Q: A lone tryptophan lies among the strand residues of this site, on a bacterial nuclear transport factor 2 family protein. How should I read the comparisons between nanobodies directed at it?

The target is: MTHSLLVPVFAASVLLASCSSTNVAPSPDPRAELLALHEEAMRAHRESSADLLLRADAPDYVSANRGQITQPSLDVRRERFRQYLGTTRFSEYIDVVPPIVRVSDDGSLGWVIVQVRATGVQTTQEGGSKPLAFESAWIELYERREGSWYRIGNVSNFRP

The starting nanobody is: QVQLQESGGGLVQAGGSLRLSCAASGTSIDSYNVGWYRQAPGKEREFVATIWFTGATFYADSVKGRFTISRDNAKNTVYLQMNSLKPEDTAVYYCAVGDMPFGDFDYWGQGTQVTVSS

In silico complex, binder last:
């Protein structure tokens, strides 16, 4: 009785399936992605950048504030934020509590709940300045579309 | 519900003056920003002026030095004083009330016609 048949089958096939561990980056954590988008929006205020602030906005963005729903176009939002940020210099623009981040079980929806305190000055066209201070809390809503997060709306509770 | 009522429009000769009013009801405007916009026939609506709840004012280049926006919170009213009027200022003028920092205007008036004859 010969036992020489075991060697050829054992050596050739086994090694092909086990070596796929190279160069696979971990998928980003969706909560970490939304936190980064929130920090980008915070930085946009400190840097006076309307384009950075609105970068992730969806064209179907919906806002709810003070008992009203609005859906301004991106062009209207951009002009308004350019006036606001172009004339405002913040000395403080901070989260007063850690942001609360939630993501749906399937990762398609997310929301970030924040409370922000802001202090700064606005430059008037006459060359003077006026103090600006407010505190606001809001929920920012996100939808994942074709692999990217889009800001689809907010619900805000502004207190000047 | 919040309502905005513009008034003070009309016909005026070039070089003349008008004062527009925007009276708000249903809410206090103390904590709002208020803007004036205008639309001429066949043109897009354009920014004219805004006054923030801080009292800071901003103007379109085309009206700077001629128009003055102001507010009277006790009367819940915003004004646009328009001096040295030109035929190109002819438009329907709208007031709008909204919040910053989110940049949205929540309420719009129905508009008042301003006509500047040459």
């Amino acid at each position: 009785m010969t036992h020489s048949l075991l060697v050829p089958v054992f050596a050739a096939s086994v090694l092909l399936a086990s070596c796929s561990s190279t160069n696979v980056a971990p998928s980003p954590d969706p909560r970490a992605e939304l936190l980064a988008l929130h920090e980008e929006a915070m930085r946009a205020h400190r840097e006076s950048s309307a384009d950075l602030l609105l970068r992730a906005d969806a064209p179907d963005y919906v806002s709810a504030n003070r008992g009203q729903i609005t859906q301004p176009s991106l062009d209207v939002r951009r002009e308004r934020f350019r006036q606001y940020l172009g004339t405002t210099r913040f000395s403080e623009y901070i989260d007063v509590v850690p942001p609360i981040v939630r993501v749906s079980d399937d990762g398609s929806l997310g929301w970030v709940i924040v409370q922000v305190r802001a202090t700064g000055v606005q430059t008037t066209q006459e060359g003077g300045s006026k103090p600006l201070a407010f505190e606001s809390a809001w929920i920012e809503l996100y939808e994942r579309r074709e692999g990217s997060w889009y800001r689809i709306g907010n619900v805000s509770n502004f207190r000047p | 519900q919040v309502q905005l009522q513009e008034s003070g429009g009309g016909l005026v000769q070039a070089g003349g003056s008008l004062r527009l009013s925007c009276a708000a009801s249903g809410t206090s405007i103390d904590s709002y920003n208020v803007g004036w916009y205008r639309q001429a026939p066949g043109k897009e609506r354009e920014f004219v002026a805004t006054i923030w709840f801080t009292g800071a004012t901003f103007y379109a280049d085309s009206v700077k030095g001629r128009f003055t926006i102001s507010r009277d919170n006790a009367k819940n009213t915003v004004y646009l004083q328009m001096n040295s009027l030109k035929p190109e200022d002819t438009a329907v003028y709208y007031c709008a009330v909204g919040d910053m920092p989110f940049g949205d205007f929540d309420y719009w008036g129905q508009g008042t016609q301003v006509t500047v004859s040459s």

A: All the structures and binding outcomes here come from computation, and none from measurement. Each round makes replacements in the template, the best design so far. Numbering runs sequentially along each chain, not by an antibody scheme.

Q: What do W52D and D99S do to the starting design?

A: In CDR2, Trp52 rests against target Tyr84 and Gln122. In CDR3, Asp99 hydrogen-bonds to target Asn65 and forms a salt bridge with Arg66. Predicted binding is reduced, and no reliable pose emerges. Losing the aromatic surface, the charge pair or both could be responsible.

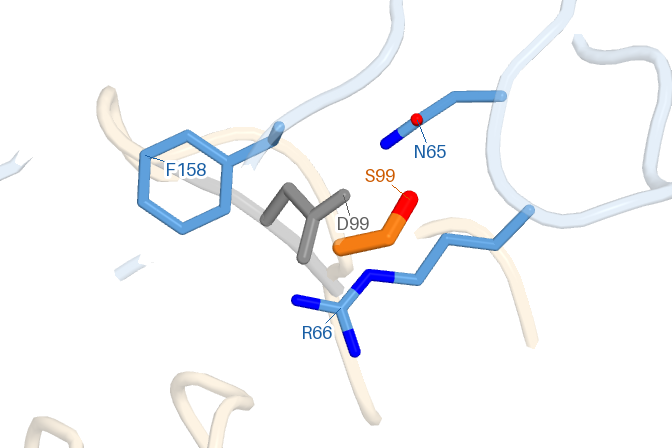
D99S overlaid on the template's pose near target Asn65, Arg66 and Phe158, with the old side chain gray, the new one orange and target residues blue. Throughout, dashed lines are the polar contacts of just the one model drawn; the text counts only contacts that most of the models share.

Q: And W52V with D106W?

A: Besides Trp52, this changes CDR3's Asp106, which touches target Gln68. The variant underperforms in silico and cannot be placed with confidence. Valine may be too small to stand in for the indole ring, though neither replacement is tested alone.

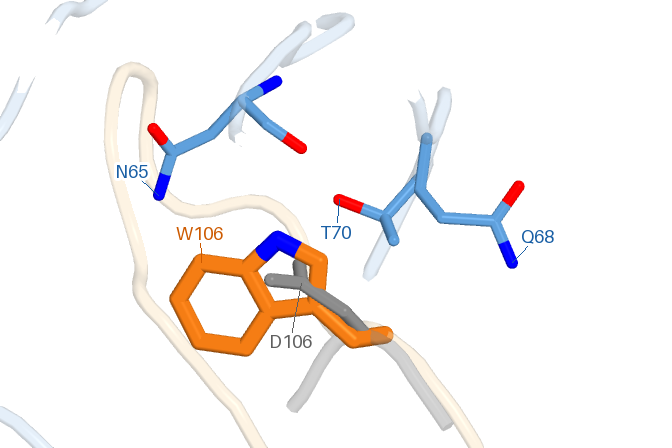
D106W overlaid on the template's pose near target Asn65, Gln68 and Thr70.

Q: Round three pairs F58L with M100L. What happens?

A: Phe58 in CDR2 contacts target Thr87, while Met100 in CDR3 only grazes target Arg80. Predicted binding is greatly improved, and this becomes the template. Leu58 meets target Gln83 and Gln125, and Leu100 meets Asn65 and Phe158. The binder's Trp52 trades target Tyr84 for Gln83 and Thr87. A branched hydrophobic residue may seat position 100 better, but the credit belongs to the pair.

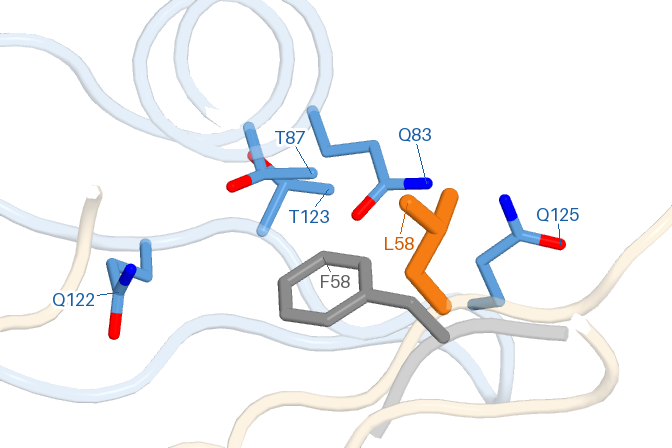
F58L beside target Gln83, Thr87, Gln122 and Gln125.

Q: What about T54M and Y59D, both in CDR2?

A: Thr54 hydrogen-bonds to target Gln122 and touches Leu132. Tyr59 lies against target Gln125 and hydrogen-bonds to Glu126. The variant is expected to be a much weaker binder, and its pose is uncertain. Methionine lacks threonine's hydroxyl, and aspartate might be repelled by Glu126.

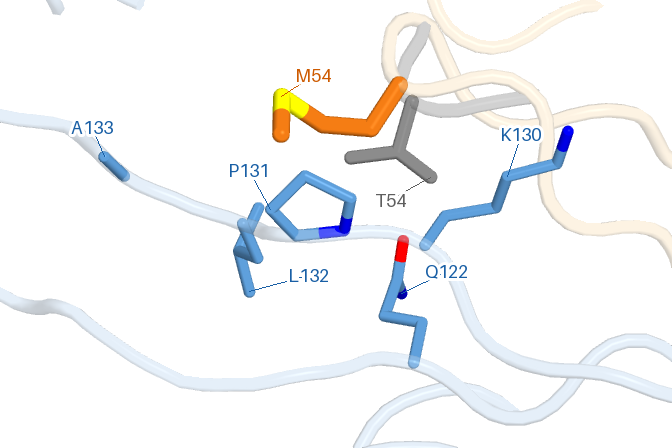
T54M overlaid on the template's pose near target Gln122, Lys130 and Leu132.

Q: How do T54I and D104Y fare?

A: Thr54 has its bond to target Gln122, while CDR3's Asp104 just brushes target Thr70 and Pro72. This design is predicted to bind far worse, with no dependable pose. The missing hydroxyl is again a suspect, although the bulky tyrosine could also be at fault.

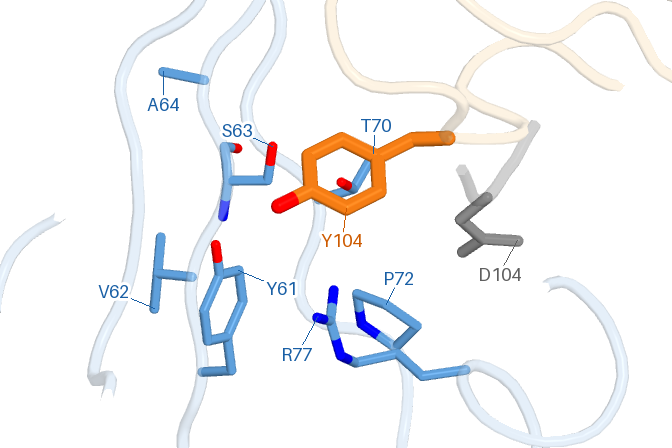
D104Y overlaid on the template's pose near target Ser63, Thr70, Pro72 and Arg77.

Q: What does F53Q do alone?

A: Phe53 in CDR2 leans on target Leu132 and Pro160. The variant outperforms in silico and is carried forward. Gln53 scarcely reaches Pro160, but other binder residues gain: Ser31 makes a backbone hydrogen bond to target Arg66, Trp52 recovers Tyr84, and Leu100 reaches Leu132. Removing the ring may let the surrounding loops settle closer.

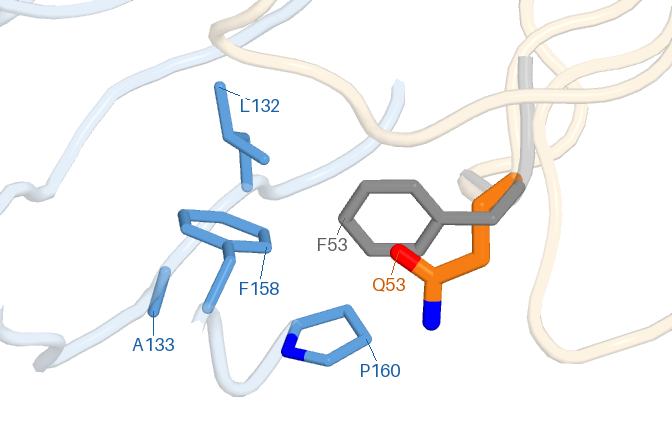
F53Q beside target Leu132, Phe158 and Pro160.

Q: And W52S with P101T in round seven?

A: Trp52 now spans target Gln83, Tyr84, Thr87 and Gln122, while CDR3's Pro101 lightly touches target Phe81 and Tyr84. Predicted binding is sharply reduced, leaving no trustworthy pose. Serine probably cannot cover that surface, and losing proline may loosen the loop.

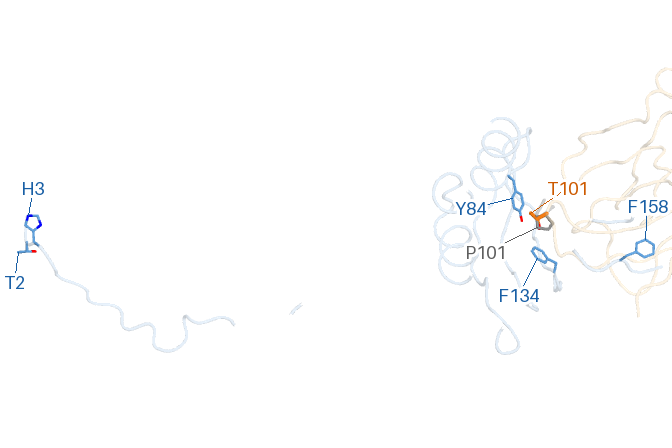
P101T with target Tyr84, Phe134 and Phe158.

Q: What comes of S31D and Y32F in CDR1?

A: Both original residues hydrogen-bond to target Arg66, Ser31 through its backbone. Predicted binding is essentially unchanged, so the template stays. Asp31 touches target Pro160, Phe32 still lies against Arg66, and binder Thr57 gains hydrogen bonds to target Thr124. The lost bonds may be dispensable, or offset by the new ones.

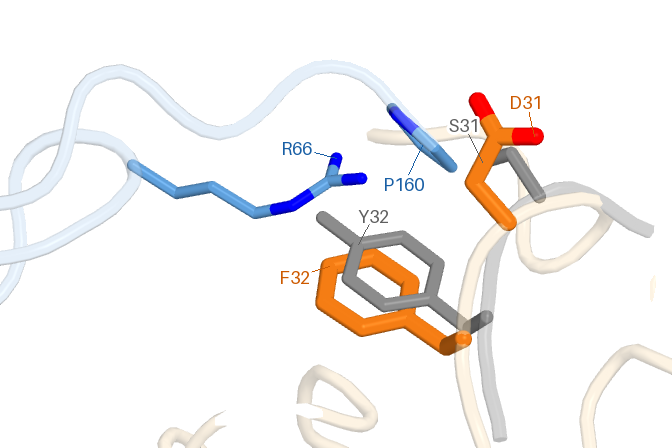
S31D and Y32F beside target Arg66 and Pro160.

Q: What about W52Y by itself?

A: Trp52 bridges the target's helix, at Gln83, Tyr84 and Thr87, and its strand, at Gln122. The variant underperforms badly in silico and has no convincing placement. In this template, the smaller ring apparently cannot do the indole's job.

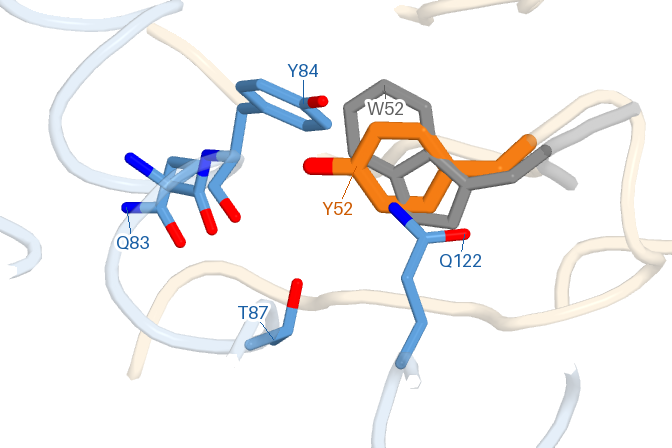
W52Y with target Gln83, Tyr84, Thr87 and Gln122.

Q: Round ten brings G103M and D106F, both in CDR3. How do they compare?

A: Gly103 makes a backbone hydrogen bond to target Arg80, and Asp106 touches target Gln68. The result is expected to be a stronger binder and becomes the template. Met103 keeps the bond and nestles against target Arg80, Phe81 and Tyr84, while Phe106 covers Arg66 and Gln68. Elsewhere, CDR2 gains hydrogen bonds to target Thr124 and Glu126, and a few contacts lapse, including binder Ser31's bond to Arg66. Added nonpolar packing from either replacement or both is a plausible reason.

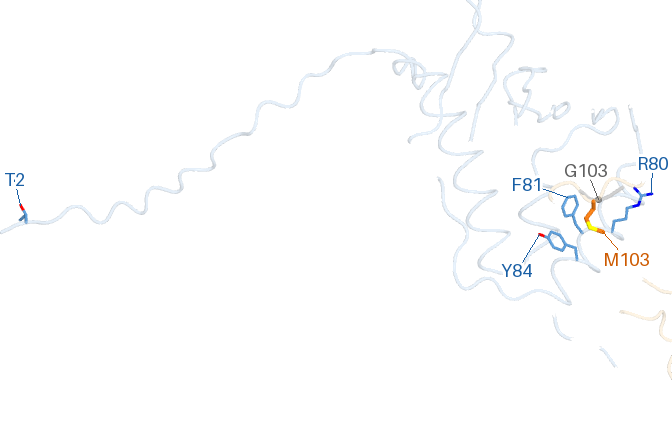
G103M beside target Arg80, Phe81 and Tyr84.

Q: What does F102E do?

A: Phe102 in CDR3 sits on the target's strands, at Trp138, Asn154 and Ser156. The variant is predicted to bind far worse. Glu102 does form a salt bridge with target Arg77 and hydrogen bonds to Asn154 and Ser156, but the Trp138 contact goes, as does binder Met103's bond to Arg80. The new polar pairings probably fail to repay the cost of removing the ring and stripping water from a charge.

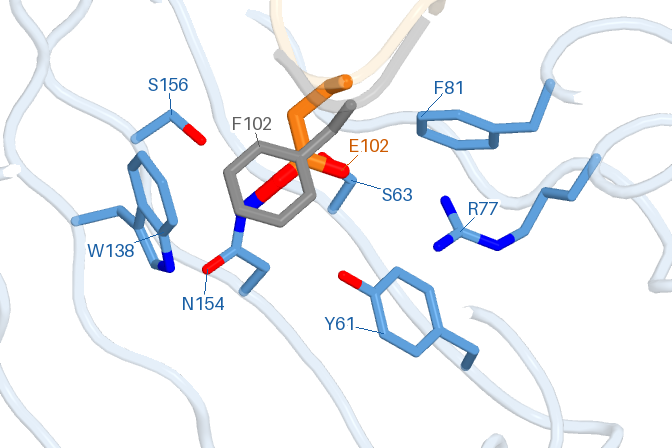
F102E beside target Arg77, Trp138, Asn154 and Ser156.

Q: And Y32F together with F105Y?

A: Tyr32 lies against target Arg66 and hydrogen-bonds to it, and CDR3's Phe105 rests on target Arg80. Predicted binding is improved, and both replacements are kept. Each new ring stays on its arginine. Binder Phe102 gains target Glu140, while binder Tyr59 loses its bond to Glu126. These contacts do not clearly explain the gain.

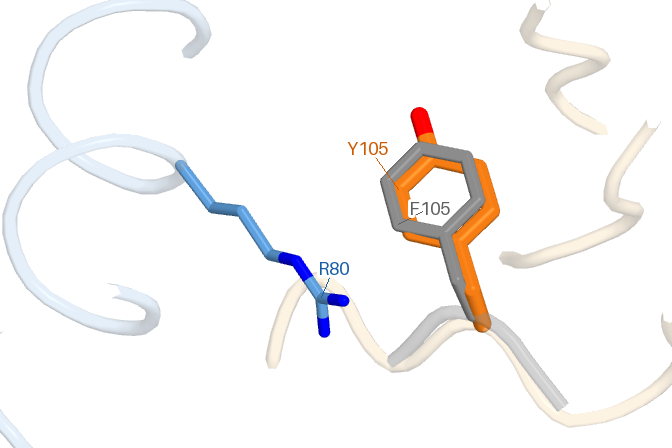
F105Y beside target Arg80.

Q: What happens with W52Y and T54S on this template?

A: Trp52 still bridges helix and strand, and Thr54 contacts target Gln122 and Leu132. Predicted binding is about the same, and neither replacement is adopted. Tyr52 keeps target Tyr84 and Gln122, and Ser54 preserves the hydrogen bond to Gln122, consistent with the hydroxyl mattering. Tyrosine's earlier penalty therefore seems to depend on context: the serine or the intervening replacements may accommodate it.

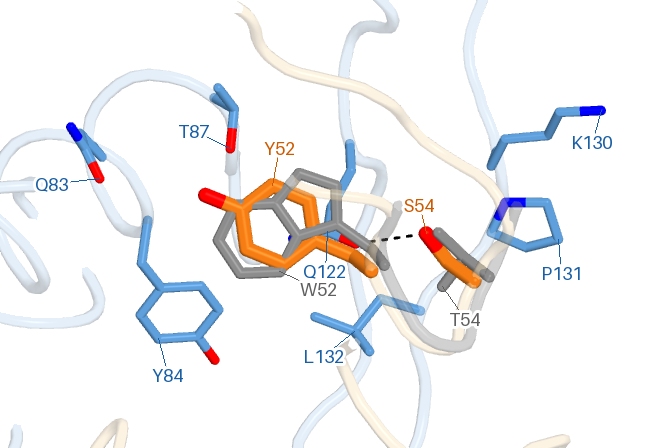
W52Y and T54S beside target Tyr84, Gln122 and Leu132.

Q: How about F102N with F106V?

A: Phe102 contacts target Trp138, Glu140, Asn154 and Ser156, and Phe106 covers target Asn65, Arg66 and Gln68. A weaker binder is expected. Val106 retains its partners, but Asn102 makes only glancing contacts, and binder Met103 loses its bond to Arg80. That suggests position 102 as the cause without isolating it.

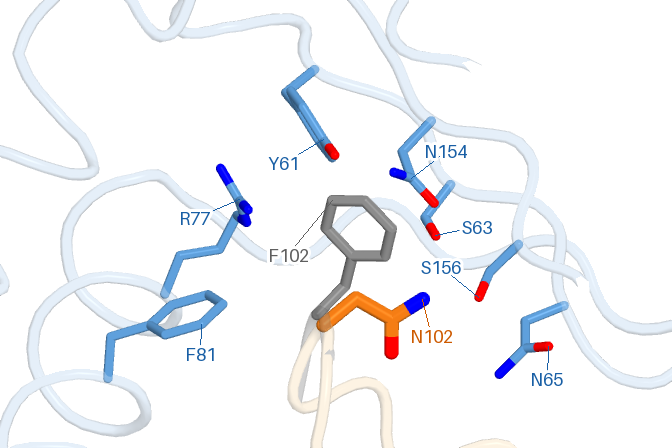
F102N beside target Ser63, Asn65, Phe81, Asn154 and Ser156.

Q: And S31H with F102L?

A: Ser31 touches target Pro160, and Phe102 occupies the same patch around target Trp138. Predicted binding is reduced. His31 keeps Pro160, whereas Leu102 holds only Asn154 and Ser156. Among other shifts, binder Leu100 and Pro101 lose target Phe158 and Trp138, respectively. Hydrophobicity without a broad ring may be insufficient here, though histidine could contribute.

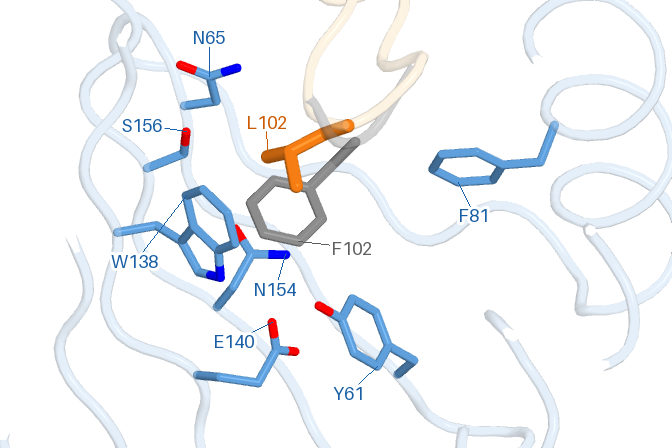
F102L beside target Trp138, Glu140, Asn154 and Ser156.

Q: Which design comes out best overall?

A: The one from round twelve, carrying Y32F, F53Q, F58L, M100L, G103M, F105Y and D106F. It is predicted to bind far better than the start, with a confidently modelled interface.

Its sequence is: QVQLQESGGGLVQAGGSLRLSCAASGTSIDSFNVGWYRQAPGKEREFVATIWQTGATLYADSVKGRFTISRDNAKNTVYLQMNSLKPEDTAVYYCAVGDLPFMDYFYWGQGTQVTVSS

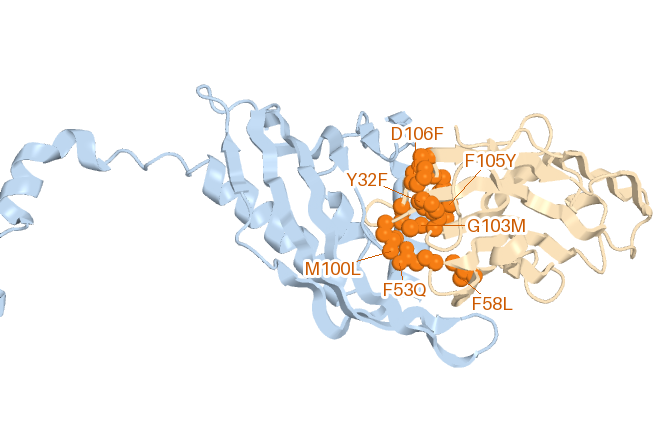
The whole final complex, with the target pale blue, the binder pale orange and side chains that differ from the start as orange spheres.

Q: So what does this target want from a binder?

A: The predictions favor a largely hydrophobic CDR3: Phe102 on target Trp138, Leu100 among target Tyr84, Leu132, Phe134 and Phe158, and Met103 against the helix. Aromatic rings at binder positions 32, 105 and 106 lie against target Arg66 or Arg80, and Asp99 supplies a salt bridge to Arg66.

In CDR2, they favor a large aromatic at 52, most dependably tryptophan, and a small hydroxyl-bearing residue at 54 for target Gln122. Glutamine is preferred to phenylalanine at 53, and leucine suits 58.

They argue against glutamate at 102 and, less directly because those replacements come in pairs, against asparagine or leucine there, small residues at 52, and larger nonpolar ones at 54.